A minibinder for a Rhizobium response regulator

The target is a response regulator from Rhizobium sp. TH2, possibly a single domain of it.

Target sequence: MTDNQPIALVVDDEPLIRMDTANMVAEEGFDVIEARTVEDAFKFLTDYPSLKLVVTDIETPGYMTGCQLAWEVANRWPHICVVVASGAARPVDGDLPPSAIFVAKPISQDVVHEAIEEYCHCDAR

Starting binder sequence: QYNLEYYRALLEFLASLFGFPPEDFSPDEIYNIVNKFFTEYTEEDFDRLVDEYFEKELAKAESPEEEQKLKTLKRAAKRVFKRMKKRLQ

Co-folded model of the target and the binder:
């Protein structure tokens, strides 16, 4: 059986926020994998080469930050669209790869939709 | 997505709302406590409890960063509870 839904990875250490983000990304037509840490996110990126989207909190625990994750994805998996969410002030120029999309927390369904439709070419086709 | 991890996160948040310790519950106890809560409380009750809790927490916030984290968590909590309530109908 062929699964036509693209796969997204949602990374956030706060369980309620991660659940909320995953639900919004699923509403956009993605199958969603959830990770609590950047370390787990890298395992999923390696194991699921068909991933099309990463949505990550910039302030993640573990050995790497969300900015480091965004750079690693941009460098190693340039076909994957990266959306970075932050509750803090907008990241300083150069902290994120140029291809990454910044969204402010709290995330809304409309913001997720716009990030995917206008700035990413990874949709539910 | 009604697995144990999600129920544990819900229990921990409920524990914060009602002021009880969240640890030392078995999986069956976690499911029973969370399901009983969703049986006994309406969506309007959830919204009121969440609003009251976060009003107190925001009054204690000492930085814009703390305020933004609390606002993000508040919105997420309301949406997650609304979705969970619908799924348990």
């Amino acid at each position: 059986m062929t699964d036509n839904q693209p796969i997204a990875l949602v990374v956030d250490d706060e369980p309620l926020i991660r659940m909320d983000t995953a639900n919004m990304v699923a509403e956009e037509g993605f199958d969603v994998i959830e990770a609590r840490t950047v370390e787990d996110a890298f395992k999923f990126l390696t194991d699921y080469p068909s991933l099309k989207l990463v949505v990550t909190d910039i302030e993640t625990p573990g050995y790497m930050t969300g900015c480091q994750l965004a750079w690693e994805v941009a460098n190693r998996w340039p076909h994957i669209c990266v959306v970075v969410a932050s509750g803090a002030a907008r990241p300083v120029d150069g902290d994120l790869p140029p291809s990454a999309i910044f969204v402010a927390k709290p995330i809304s369904q409309d913001v997720v939709h716009e990030a995917i439709e206008e700035y990413c070419h990874c949709d539910a086709r | 997505q009604y697995n144990l991890e999600y129920y544990r996160a819900l229990l921990e948040f409920l524990a914060s709302l009602f002021g009880f310790p969240p640890e030392d519950f078995s999986p069956d106890e976690i499911y029973n406590i969370v399901n009983k809560f969703f049986t006994e409380y309406t969506e309007e009750d959830f919204d009121r409890l969440v609003d009251e809790y976060f009003e107190k927490e925001l009054a204690k916030a000492e930085s814009p960063e703390e305020e933004q984290k609390l606002k993000t968590l508040k919105r997420a909590a309301k949406r997650v509870f609304k979705r969970m309530k619908k799924r348990l109908q």

All structures and binding effects described here are computed, not observed in experiments.

Trial 1 applies E5W/R75N/A76N to the starting design, the first baseline. Binder Glu5 forms a salt bridge with target Arg36, while in helix 4, Arg75 rests on target Pro106 and Ala76 on target Ile17 and Asp20. The mutations sharply lower predicted affinity, and no reliable bound arrangement emerges. Losing the salt bridge or crowding the snug site at 76 could be responsible, but the effects cannot be separated.

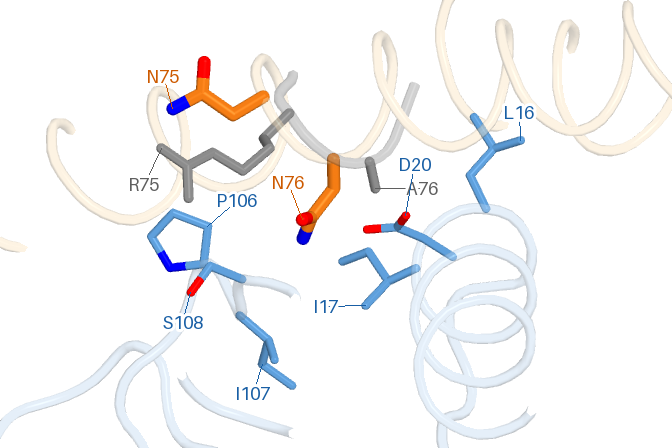
R75N/A76N overlaid on the earlier pose near target Ile17, Asp20 and Pro106, with old side chains gray, new ones orange and target residues blue. Each close-up shows one of several predicted models, with close polar atoms joined by dashes; a bond that most other predictions lack is treated as absent in the text.

Trial 2 is A15G/L73T/A76S. Binder Ala15 lies off the interface, Leu73 meets target Glu14, Leu16 and Ile17, and Ala76 meets target Ile17 and Asp20. Interaction is predicted to be favoured, and this variant becomes the baseline. Thr73 and Ser76 keep those neighbours, and the serine adds a hydrogen bond to Asp20. Binder Lys69 now pairs with target Asp13, and binder Ala77 reaches target Leu16. Smaller bulk at 73 and a hydroxyl beside the aspartate plausibly improve the fit, though neither is tested alone.

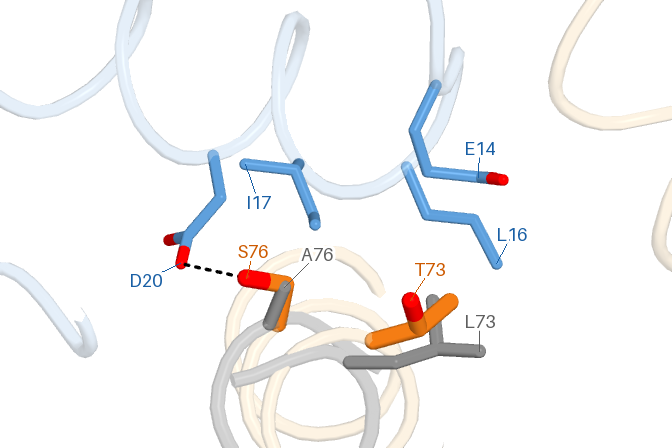
L73T/A76S with target Glu14, Leu16, Ile17 and Asp20.

Trial 3, T73Y, replaces the threonine lying against target Glu14, Leu16 and Ile17. The variant is predicted to be a weaker binder than the baseline. Tyr73 loses Glu14, the salt bridge from binder Lys69 to target Asp13 disappears, and binder Ala9 and Leu10 leave target Met19 as helix 1 finds other partners. The ring is probably too large to fit without shifting the binder.

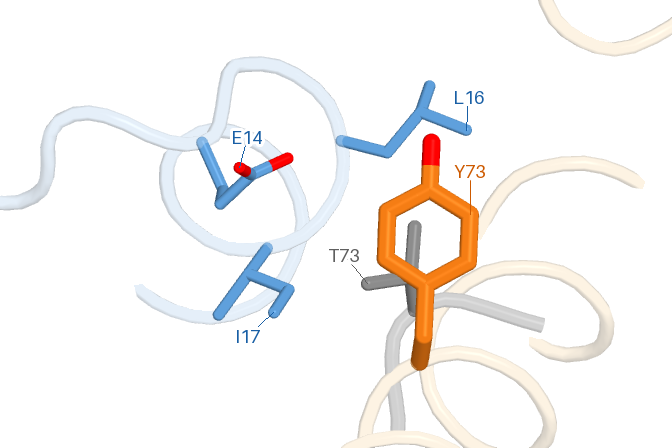
T73Y with target Glu14, Leu16 and Ile17.

Trial 4 is V80L/R83E. Binder Val80 sits against target Met19 and Asp20, and Arg83 lies along target Asn23 and pairs with target Glu27. The change makes for a far worse binder in the prediction, with no dependable docking. Charge reversal at 83 is the likelier cause, since it replaces a salt bridge with two acids facing each other.

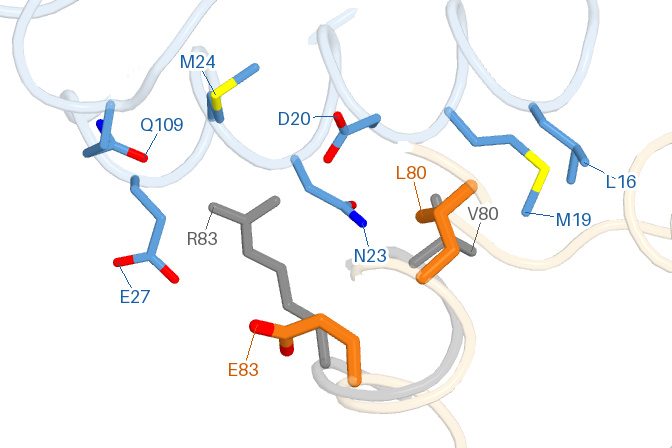
V80L/R83E with target Met19, Asp20, Asn23 and Glu27.

Trial 5 is A9Q/F13L/T72A. Binder Ala9 touches target Met19, Phe13 covers target Leu16, and Thr72 nestles among target Ile17, Lys105 and Pro106. Relative to the baseline, the mutations lower computed affinity. Gln9 keeps Met19 and gains a hydrogen bond to target Arg18, and Leu13 still meets Leu16, but Ala72 only grazes Ile17 and Lys105. Reduced packing at 72, and perhaps 13, may outweigh the new bond.

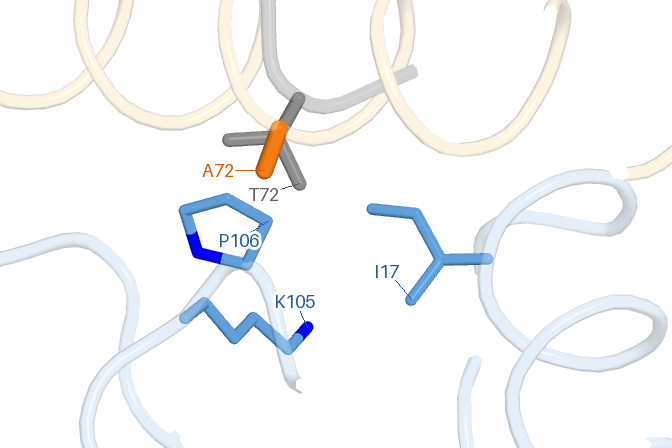
T72A with target Ile17, Lys105 and Pro106.

Trial 6 is E12K/R75E/A77V. Binder Glu12 has no regular partner on the target, Arg75 lies on target Pro106, and Ala77 touches target Leu16. Interaction is expected to be disfavoured. Glu75 still reaches the proline, but Val77, despite being larger, hardly meets Leu16, and the contacts of helix 1 and Lys69 shift as in trial 3. Extra bulk at 77 may displace the binder, and an acid at 75 may suit this acidic target poorly.

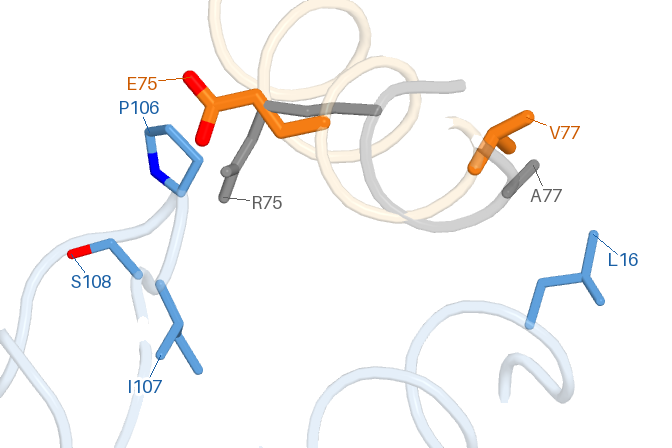
R75E/A77V with target Leu16 and Pro106.

Trial 7, E5S/E65K, changes two binder glutamates that make no lasting target contact in the baseline. The variant is predicted to be a stronger binder and becomes the baseline. Ser5 stays uninvolved, while Lys65, in helix 4, forms a salt bridge with target Glu59. That pairing is a plausible source of the gain, though removing two negative charges near an acidic surface could help in itself.

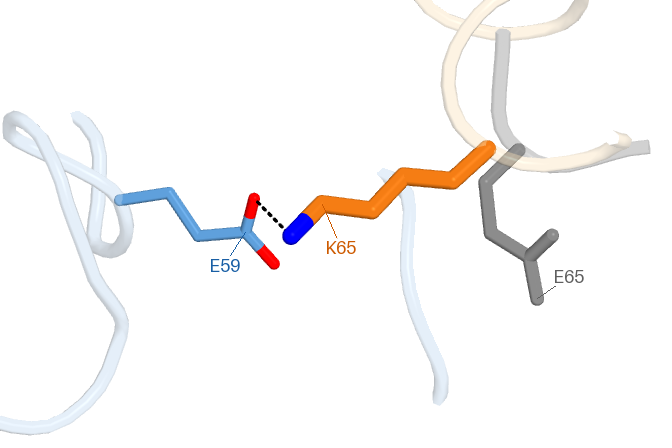
E65K with target Glu59.

Trial 8, R75I, alters only the binder residue lying on target Pro106. It makes for a better predicted binder and is carried forward. Ile75 keeps the proline contact, and binder Thr72 regains contact with target Lys105 and Pro106. A compact hydrocarbon side chain probably suits the nonpolar proline ring better than a flexible charged one, particularly with a target lysine nearby.

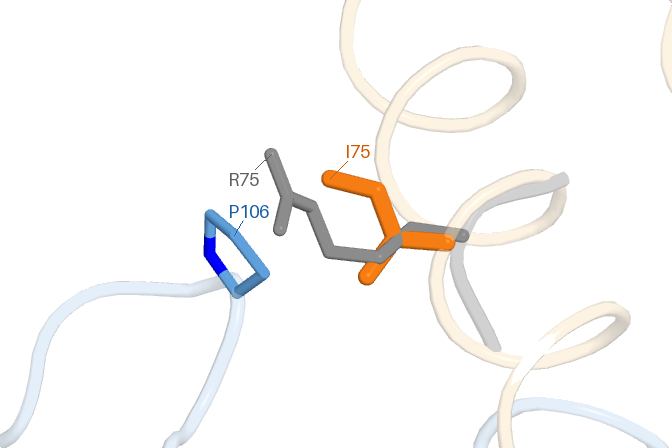
R75I with target Pro106.

Trial 9, Y2F, removes the hydroxyl from a tyrosine near the binder's N terminus that just brushes target Asn23. Computed affinity stays about at baseline, and the mutation is not kept. Phe2 makes no consistent contact, and binder Gln1 loses its hydrogen bond to Asn23, suggesting that this end contributes little.

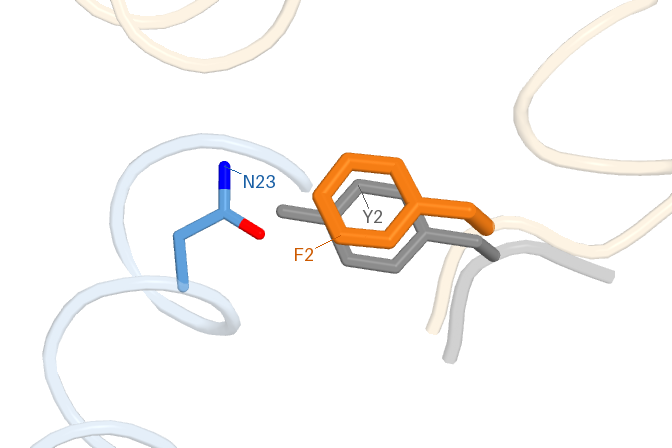
Y2F with target Asn23.

Trial 10, T72Y, enlarges the binder residue among target Ile17, Lys105 and Pro106. Interaction is predicted to be essentially unaffected, so the threonine stays. Tyr72 gives up Ile17 and reaches target Gly87 while keeping the other contacts. The loops here apparently leave room for a ring, which merely trades one contact for another.

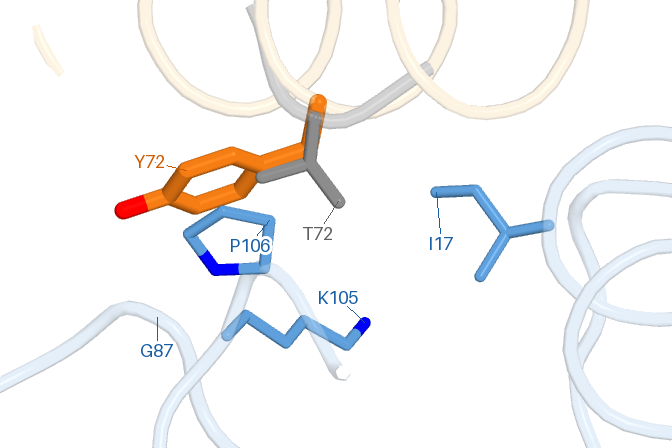
T72Y with target Ile17, Gly87, Lys105 and Pro106.

Trial 11, Q1R, replaces the binder's first residue, which hydrogen bonds to target Asn23. The variant is about the same as the baseline in predicted binding and is not adopted. Arg1 retains the bond and also lies against Asn23, but extra contact at a presumably mobile terminus seems to count for little.

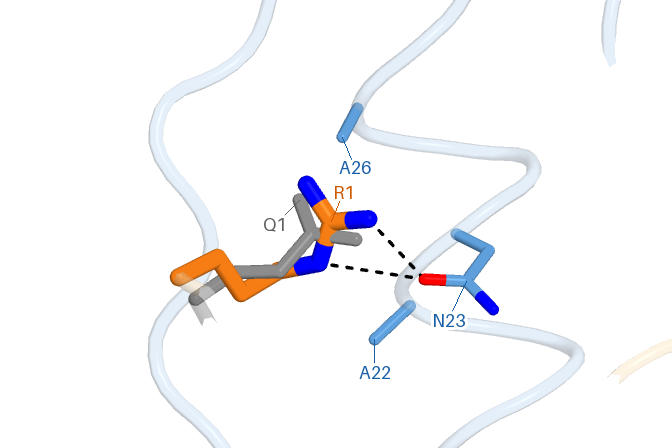
Q1R with target Ala22, Asn23 and Ala26.

Trial 12 is T73V/S76A/V80L, all along helix 4. Binder Thr73 meets target Glu14, Leu16 and Ile17, Ser76 touches target Ile17 and hydrogen bonds to target Asp20, and Val80 meets target Met19 and Asp20. The set leaves predicted binding about unchanged, and the baseline stands. Val73 keeps the threonine's contacts, and Ala76 and Leu80 both reach Leu16, perhaps offsetting the lost hydrogen bond. Leucine being tolerated at 80 here points further to R83E as the problem in trial 4.

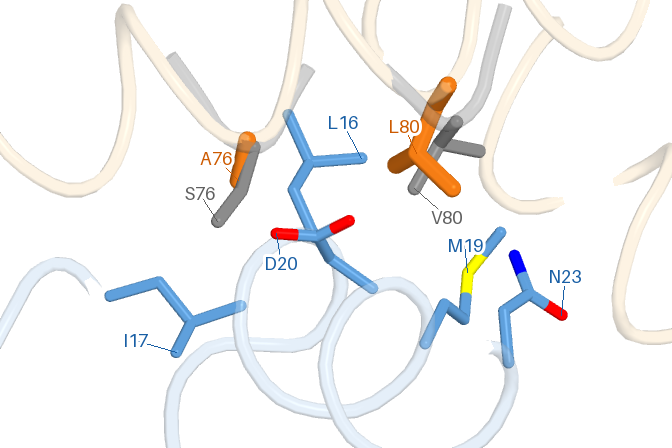
S76A/V80L with target Leu16, Ile17, Met19 and Asp20.

Trial 13 is Y6I/A9I/L10R. All three original residues, on binder helix 1, touch target Met19, and Tyr6 also hydrogen bonds to target Asn23. The mutations lower modelled affinity greatly. Ile9 still meets the methionine, but Ile6 and Arg10 make no sustained target contact. The likely cost is breaking up the nonpolar cover over Met19, and a charge at 10 may also disturb the binder's own packing.

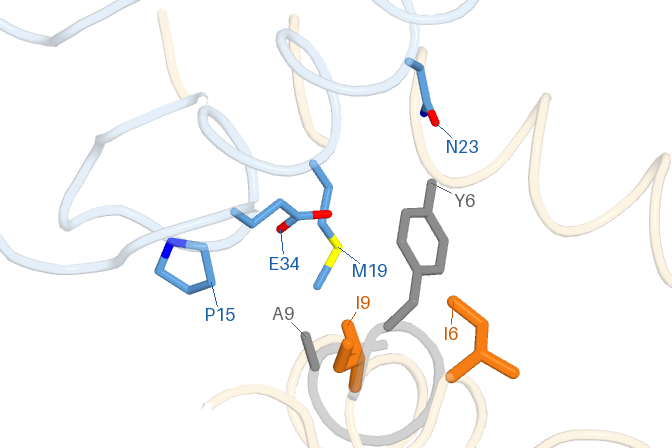
Y6I/A9I with target Pro15, Met19, Asn23 and Glu34.

Trial 14 is Q1L/T73L/V80Y. Binder Gln1 bonds to target Asn23, Thr73 sits by target Glu14, Leu16 and Ile17, and Val80 by target Met19 and Asp20. Interaction is predicted to be strongly disfavoured. Leu1 loses its partner, Leu73 keeps the same neighbours, and Tyr80 exchanges Asp20 for Leu16. Binder Tyr6 moves from Asn23 to target Glu34, and binder Ala9 leaves Met19. Added bulk at 73 and 80 probably pushes helix 1 out of position.

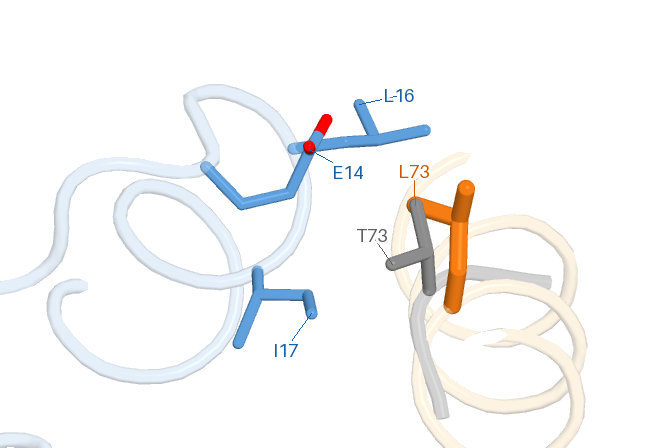
T73L with target Glu14, Leu16 and Ile17.

Trial 15 is F13W/S76A. Binder Phe13 covers target Leu16, and Ser76 touches target Ile17 and bonds to target Asp20. The variant is expected to bind more weakly than the baseline. Trp13 remains on Leu16, while Ala76 reaches Leu16 but cannot make the hydrogen bond, and binder Arg83 gains a salt bridge to Asp20. Since trial 12 tolerated Ala76, either the tryptophan fits poorly or the alanine needs the mutations that accompanied it there.

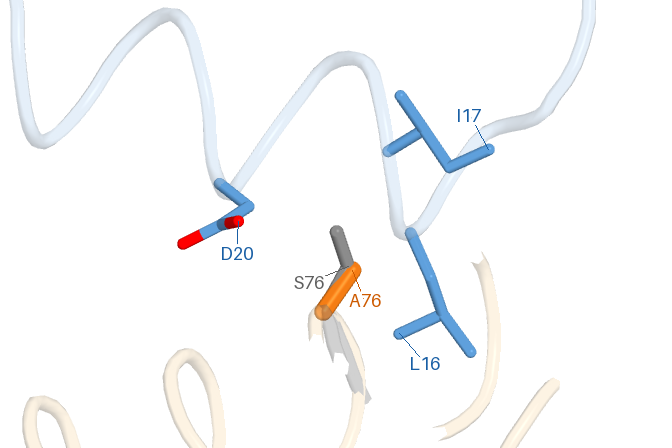
S76A with target Leu16, Ile17 and Asp20.

Trial 16 is L10Y/K65E. Binder Leu10 touches target Met19, and Lys65 by now only skims target Glu59. The pair makes for a worse binder as modelled. Tyr10 reaches both Leu16 and Met19 of the target, but binder Ala9 loses Met19, and Glu65 remains at the fringe of Glu59. Crowding in helix 1 and repulsion between the glutamates are both plausible.

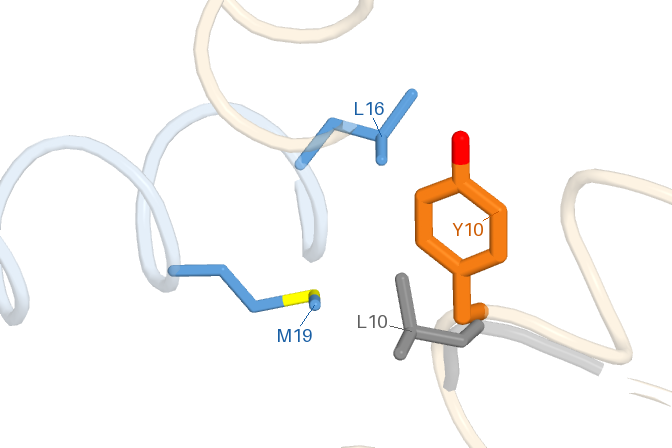
L10Y with target Leu16 and Met19.

Trial 17 is Q1R/Y6L/K65S. Binder Gln1 and Tyr6 hydrogen bond to target Asn23, Tyr6 also lies on target Met19, and Lys65 is loosely beside target Glu59. The mutations lower predicted affinity. Leu6 keeps Met19, but neither it nor Arg1 bonds to Asn23, and Ser65 stays marginal. Q1R alone was neutral, so the loss more likely comes from removing the tyrosine or the charge at 65.

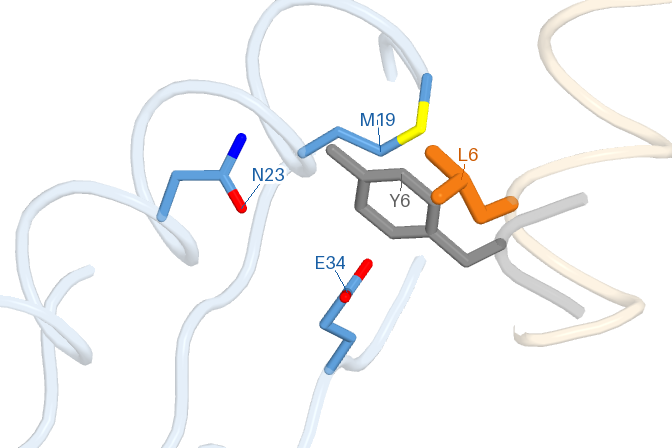
Y6L with target Met19, Asn23 and Glu34.

Trial 18 is F13L/I33M/A77G. Binder Phe13 and Ala77 both touch target Leu16, while Ile33, in helix 2, is away from the interface. Interaction is computed to be heavily disfavoured. Leu13 keeps its contact, Gly77 nearly loses Leu16, and Met33 stays clear of the target. Binder Gln1 and Tyr6 lose target Asn23, and binder Leu10 leaves target Met19. Thinner packing around Leu16 and a helix loosened by glycine may both contribute.

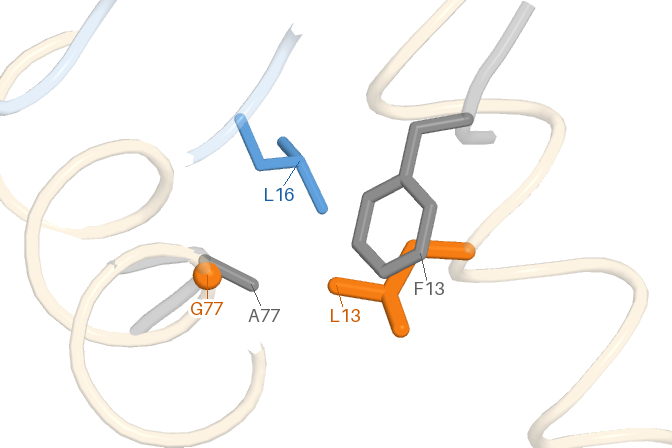
F13L/A77G with target Leu16.

Trial 19 is K65L/R79D/V80E. Binder Lys65 is at the edge of target Glu59, Arg79 forms a salt bridge with target Asp20 and a hydrogen bond to the backbone of target Ile107, and Val80 meets target Met19 and Asp20. The variant is predicted to be a far weaker binder. It docks differently, with none of the new residues holding a target contact. Two acids placed beside Asp20 probably repel it, while also removing the arginine's anchoring bonds.

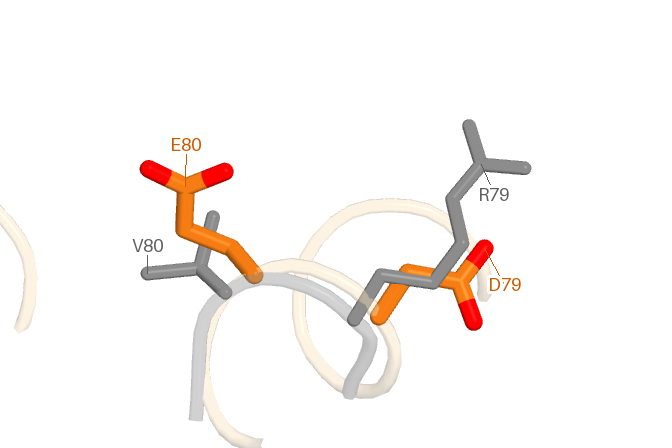
R79D/V80E with the previous binder overlaid on the variant's pose, where no target residue is near enough to be drawn.

The best design is the baseline set in trial 8, carrying E5S/A15G/E65K/L73T/R75I/A76S. It is predicted to bind far better than the starting design, and its interface is modelled with confidence.

Final binder sequence: QYNLSYYRALLEFLGSLFGFPPEDFSPDEIYNIVNKFFTEYTEEDFDRLVDEYFEKELAKAESPKEEQKLKTTKISAKRVFKRMKKRLQ

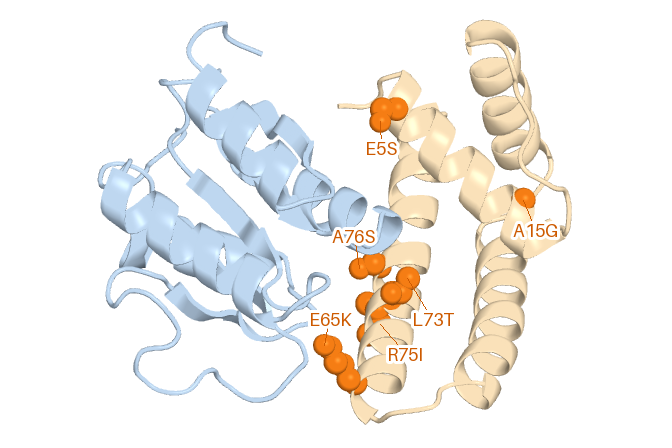
The final complex, with the target pale blue, the binder pale orange and side chains that differ from the start shown as orange spheres.

The predictions favour a binder that covers target Leu16, Ile17 and Met19 with closely fitted side chains and meets the surrounding acids with positive charge. On binder helix 4, that means threonine or a similarly sized residue at 73, serine at 76 to bond with target Asp20, alanine at 77, and valine or possibly leucine at 80. Target Pro106 is best served by nonpolar isoleucine at binder position 75, with threonine or tyrosine at 72. Binder Arg79 and Arg83 pair with target Asp20 and Glu27, Lys69 pairs with target Asp13, and Lys65 lies more loosely near target Glu59. On binder helix 1, the favoured set is Tyr6, Ala9 and Leu10 around target Met19, with Phe13 over target Leu16, while positions 1 and 2 appear to matter little.

The predictions argue against acids at binder positions 65, 75, 79, 80 and 83, aromatic bulk at 73 or 80, shrinking 13, 72 or 77, and disrupting the cover over target Met19. Most of these preferences are inferred from combined mutations. Only the predicted gain from R75I and the predicted loss from T73Y are changes in binding traced to a single residue.